A surface built from helices poses a problem of fit: its nonpolar side chains must be covered without crowding, and any polar group buried along with them needs a partner to replace the water it loses. The target here is a four-helix bundle copper-binding protein from Pseudomonadota, and the binder is an 89-residue helical minibinder. All structures and all changes in binding come from computation, and none has been measured.

The target sequence is: MHCLEKGGPHAEPDHIRLLLDCAEICQTSANFMLRGSDLYTLTCEVCAETCEQCGDSCEQFENDPHMQACAQTCRSCADACQAIAEEAGVE

The starting binder is: HISKRKKIKEVLKAFNPARASIIPAIFESLQDFKKEVKKKAEKDDDDSDKVKEAENFIDRVEKELERIKKQNKEFKKKLDELEKELENQ

Each candidate adds mutations to the parent sequence, meaning the best binder so far, and is compared with it.

The first candidate, A14G/F15E, alters the binder's first helix. A14 only grazes target C77 and A80, while F15 lies against target C26, S29, A30, M33, C77 and C81. Predicted binding is essentially unchanged, and the parent sequence stays. E15 keeps target C77 and C81 and forms a hydrogen bond with target S29, which may offset the loss of the ring.

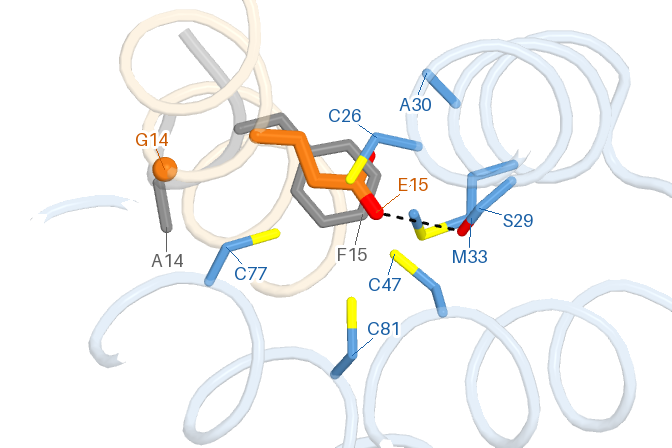
A14G/F15E near target S29, C77 and C81, with old side chains in gray, new ones in orange and target residues in blue. Dashes in these pictures mark polar contacts in a single prediction; only those that persist from model to model count as bonds in the text.

In R19Q/I22A, the arginine being replaced hydrogen-bonds to target Q27, and the isoleucine contacts target L19, C22, A23 and C74. This candidate is superior by the score and becomes the parent sequence. Q19 preserves the hydrogen bond and rests on target A23, whereas A22 makes only slight contact. Binder F15 now reaches target C44 and C47, and binder I26 reaches target L20. Less bulk may let the helix settle closer, though neither mutation can be credited alone.

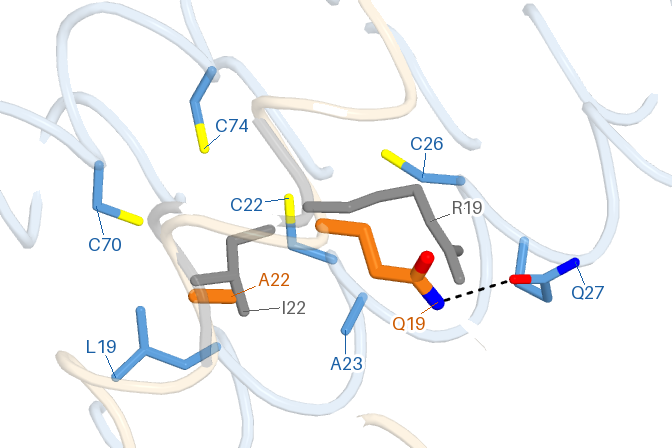
R19Q/I22A with target L19, C22, A23, Q27 and C74.

L12F/K35R changes a leucine lying on target A30, M33 and L34, and a lysine with no lasting target contact. The score finds little difference, so neither mutation is kept. F12 covers the same residues as leucine and R35 remains unengaged, so the larger ring seems to add nothing useful.

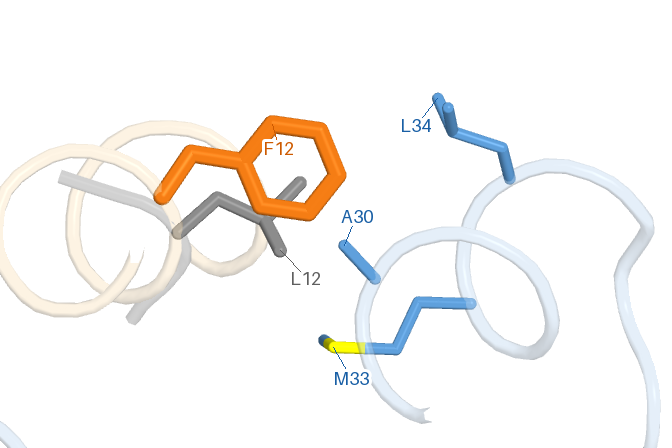
L12F beside target A30, M33 and L34.

Next comes S21M/A25F. S21 touches target C70 and hydrogen-bonds to target T73, and A25 sits against target L19, M67 and C70. Predicted binding is greatly reduced. M21 loses the hydrogen bond and makes little contact, F25 trades target L19 for H66, and binder P17 and A18 leave target T73. Large side chains probably prop the helix away from the surface here.

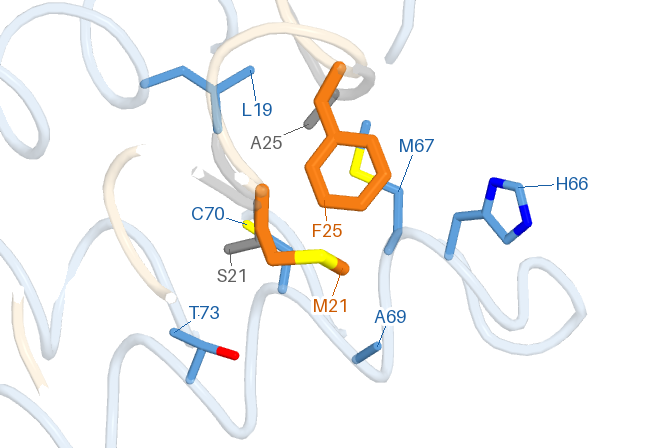
S21M/A25F among target L19, H66, M67, C70 and T73.

A18V/F57L involves both binder helices: A18 meets target T73 and C77, and F57, on the second helix, meets target P13 and I16. The candidate is inferior by the score. V18 adds target C26 and C74, but L57 has no sustained contact, and hydrogen bonds to the side chains of target Q27 and H10 disappear. Losing the ring is a plausible cause, although valine could also be crowding its site.

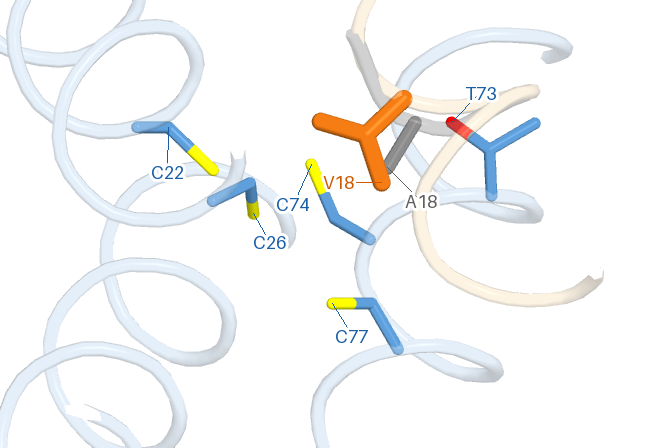
A18V with target C26, T73, C74 and C77.

E28R/D32H replaces two acids. E28 hydrogen-bonds to target H66 but lies near the like charge of target D64, and D32 hydrogen-bonds to target H10. Predicted binding stays about level, and the parent sequence is retained. R28 forms a salt bridge with target D64, and H32 bonds to target E12. The new polar pairings may simply be worth as much as the old.

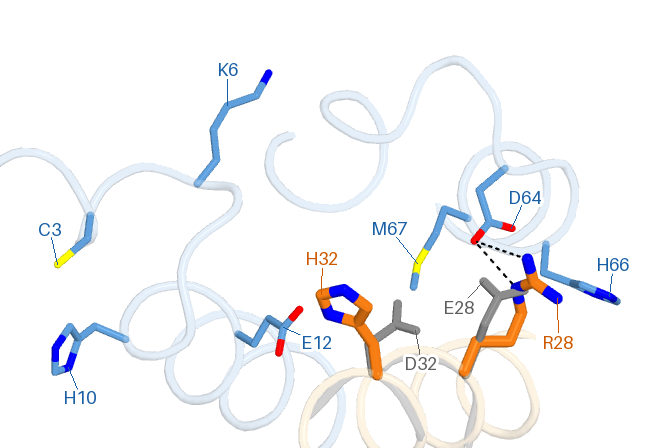
E28R/D32H near target H10, E12, D64 and H66.

In P24S/A25V, the proline rests on target H66 and the alanine on target L19, M67 and C70. The score places this candidate below its parent. S24 hydrogen-bonds to target H66, but V25 shifts off target L19, and binder S21 loses its bond to target T73. Even a modest enlargement at position 25 may disturb the fit, though removing proline could contribute.

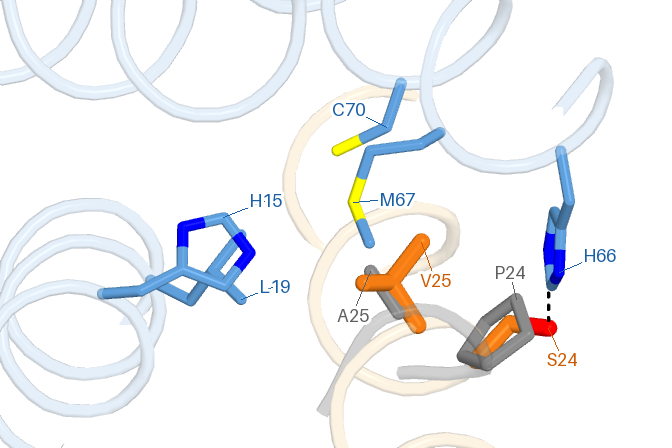
P24S/A25V against target L19, H66, M67 and C70.

L12K/F75L alters neighbors on the two helices, with L12 on target A30, M33 and L34 and F75 on target A30. Predicted binding is improved, and both mutations pass into the parent sequence. L75 still covers target A30, K12 has no persistent contact, and binder I2 now lies against target Y40, I84 and E87. Removing nonpolar bulk may allow this end of the binder to reseat, but the separate contributions are unknown.

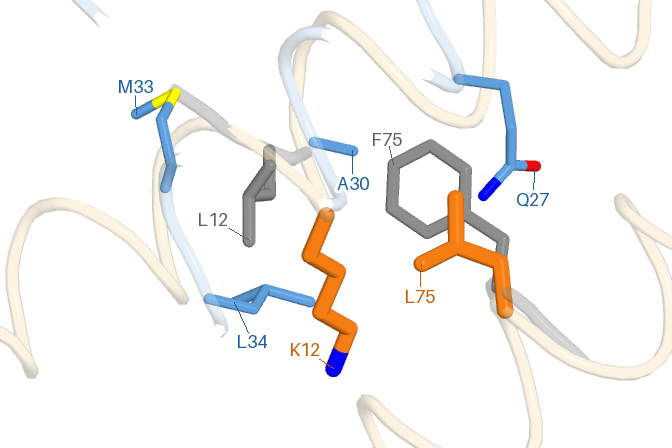
L12K/F75L near target A30, M33 and L34.

K7R/D32K starts from a lysine lying along target M33 and Y40 and the aspartate bonded to target H10. The candidate is about equal by the score and is set aside. R7 adds a hydrogen bond to the backbone of target M33, while K32 leaves target H10 for E12. The gain and loss may cancel.

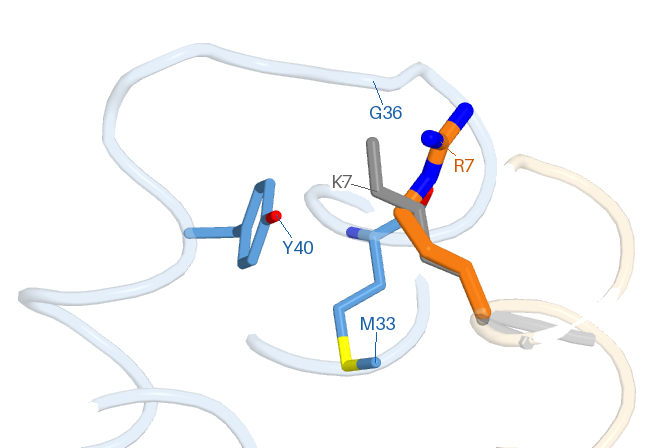
K7R with target M33, G36 and Y40.

K12L/F15I restores leucine at the disengaged position 12 and replaces the ring held among target C26, S29, M33, C44, C47, C77, C81 and I84. Predicted binding scarcely moves, so the parent sequence stands. L12 regains target A30 and L34, I15 retains only target C26, C77 and C81, and binder I2 loses its packing. Contacts appear to be redistributed at little net cost.

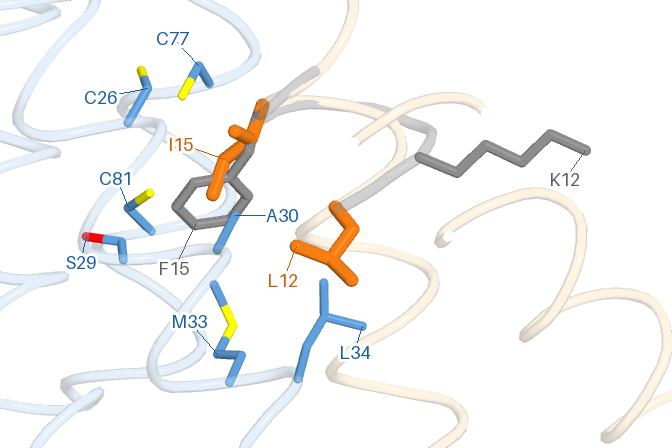
K12L/F15I among target C26, A30, L34, C77 and C81.

E28K/F33Y changes the glutamate beside target D64 and H66 and a phenylalanine covering target A11, P13 and I16. The score is much the same, and neither mutation carries forward. K28 forms a salt bridge with target D64, again without evident benefit, perhaps because water competes for such pairs. Y33 keeps a ring on target P13 and I16.

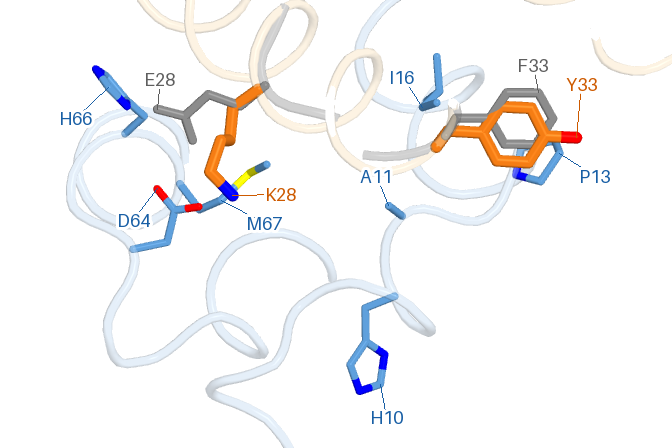
E28K/F33Y with target A11, P13, I16, D64 and H66.

F15Y/F33R changes two rings together, one among the target's cysteines and the other on target A11, P13 and I16. Predicted binding is reduced. Y15 keeps most of the old contacts, and R33 still reaches target P13 and I16. The contacts explain little here, but a buried hydroxyl or a charge on a nonpolar patch could each be costly.

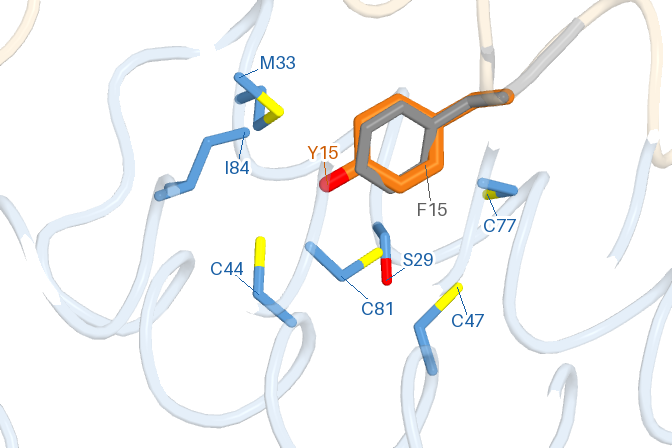
F15Y surrounded by target S29, M33, C47, C77, C81 and I84.

A25Y/D32N replaces the alanine facing target L19, M67 and C70 and the aspartate bonded to target H10. This candidate is far inferior by the score. No reliable bound arrangement emerges, so new contacts cannot be assigned. Since position 32 has tolerated histidine and lysine, the bulk of tyrosine is the likelier cause.

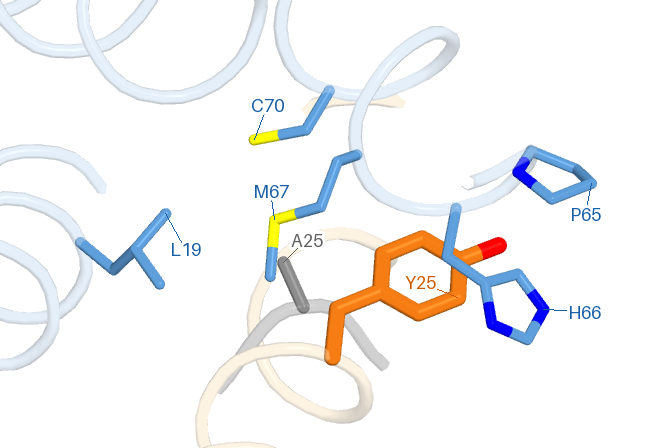
A25Y, overlaid on the earlier design's pose, with target L19, H66, M67 and C70.

In K6F/E64K, the lysine forms a salt bridge with target E87, and the glutamate lies near the like charge of target E24. Predicted binding is effectively unchanged, leaving the parent sequence in place. K64 pairs with target E24 and touches target L20, while F6 merely brushes target I84. One salt bridge has been exchanged for another, which may explain the tie.

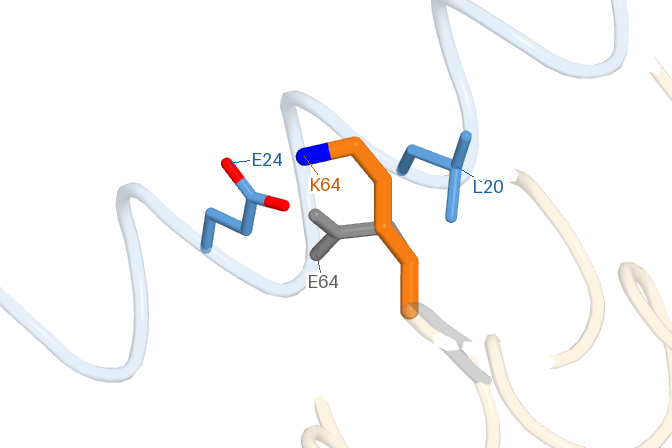
E64K beside target L20 and E24.

F33V/E36D shortens both the ring on target A11, P13 and I16 and a glutamate that just skims target A11. Predicted binding falls sharply. D36 remains marginal, V33 reaches only target A11, and binder F57 loses target R17. Valine is probably too short to cover this patch, although aspartate may also weaken the helix.

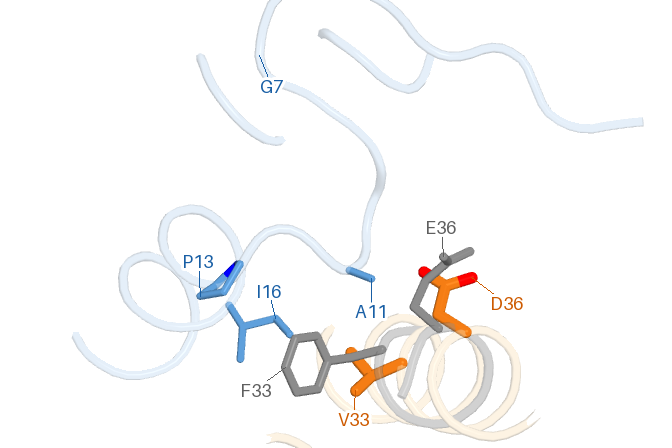
F33V/E36D near target A11, P13 and I16.

S21I/A25L replaces the serine on target C70 and T73 and the alanine on target L19, M67 and C70. By the score it is far inferior. I21 touches the same residues but cannot supply the side-chain hydrogen bond, and L25 moves from target L19 to H66. That shift accompanies every larger residue modelled with confidence at position 25, suggesting that there is little room.

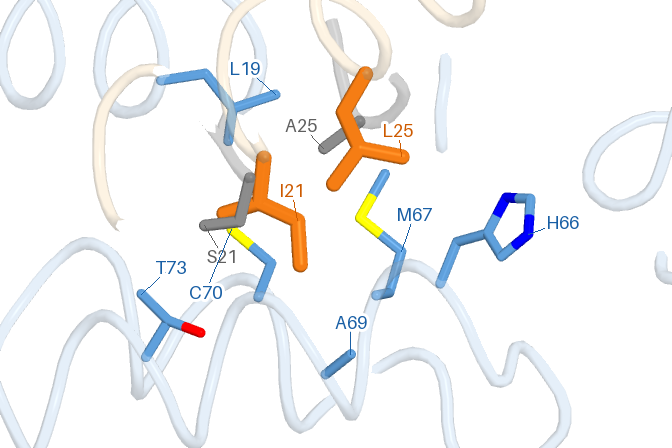
S21I/A25L against target L19, H66, M67, C70 and T73.

F57Y/L79M concerns the second helix, where F57 covers target P13, I16 and R17 and L79 covers target L34. Predicted binding is reduced. Y57 hydrogen-bonds to the backbone of target A11 but gives up target I16 and R17, and M79 makes only faint contact with target L34. The new bond apparently does not repay the lost packing.

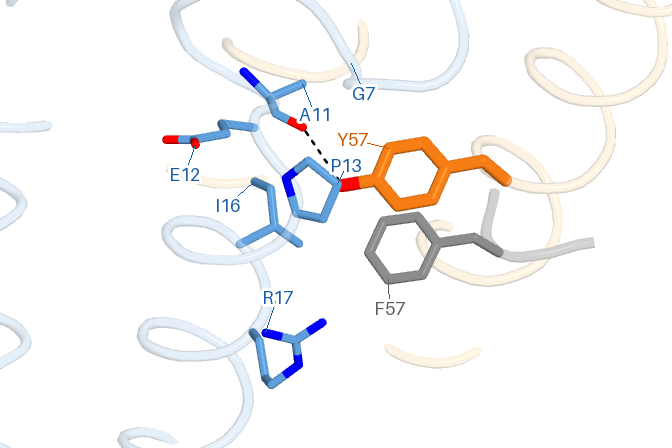
F57Y with target A11, P13, I16 and R17.

S21F/V61F puts rings in place of the serine bonded to target T73 and a valine on target I16 and L20. The candidate scores far below its parent. F21 loses the hydrogen bond and extends toward target C22, A23, C26 and C74, while F61 adds target R17. Distant binder I2 loses its packing, suggesting that the added bulk displaces the binder.

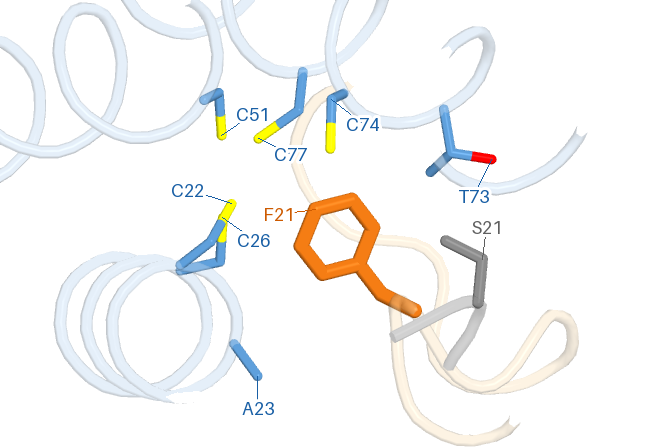
S21F among target C22, A23, C26, T73 and C74.

In I2L/E28H, the isoleucine contacts target Y40, I84 and E87, and the glutamate bonds to target H66 near D64. Predicted binding is about the same, and the parent sequence is kept. L2 preserves a backbone hydrogen bond to target Y40 and packing on target I84, while H28 still bonds to target H66. Both seem to be adequate substitutes.

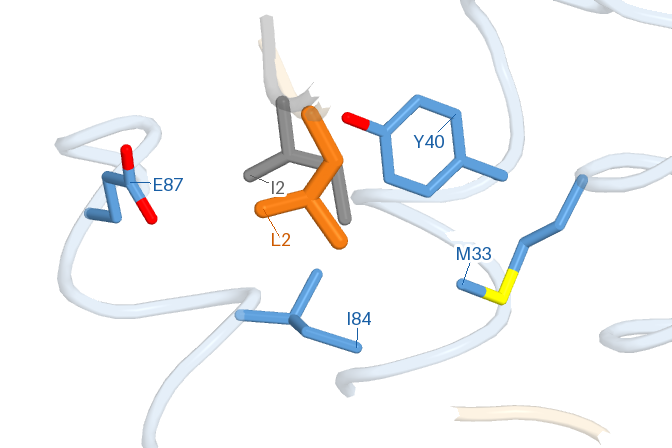
I2L near target Y40, I84 and E87.

The best design overall carries L12K/R19Q/I22A/F75L. It is far superior to the start by the score, and its interface is predicted with confidence.

Its sequence is: HISKRKKIKEVKKAFNPAQASAIPAIFESLQDFKKEVKKKAEKDDDDSDKVKEAENFIDRVEKELERIKKQNKELKKKLDELEKELENQ

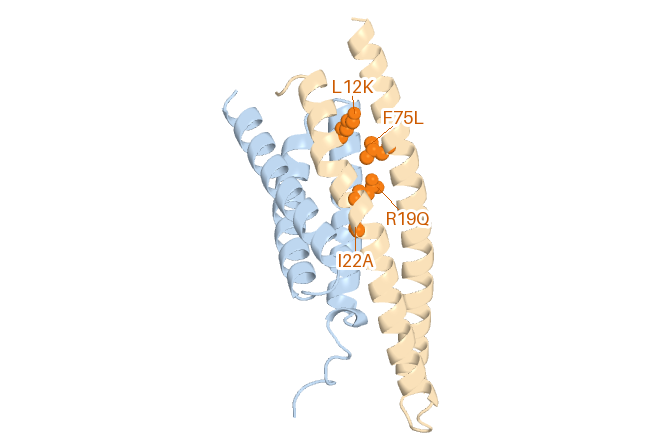
The final complex, with the target in pale blue, the binder in pale orange and side chains that differ from the start as orange spheres.

Because mutations come in pairs, the lessons for individual positions are inferences. The predictions favor small binder residues along the middle of the first helix: S21 bonded to target T73, A25 against target L19, M67 and C70, and alanine at position 22. Every candidate that enlarges position 21 or 25 is inferior by the score. Glutamine at position 19 supplies a neutral partner for target Q27, and lysine at 12 with leucine at 75 is favored near target A30 and L34.

Large nonpolar side chains are favored over target P13 and I16, where binder position 33 appears to need an aromatic ring and position 57 does best with phenylalanine. Binder F15 makes broad contact with the target's cysteines, yet candidates with glutamate or isoleucine there hold level, so extensive contact need not mean a residue is essential. Binder positions 28, 32 and 64 accept varied polar residues, and new salt bridges bring no clear predicted gain. The predictions chiefly argue against crowding the close approach to target C70 and T73, and against uncovering the patch at target P13 and I16.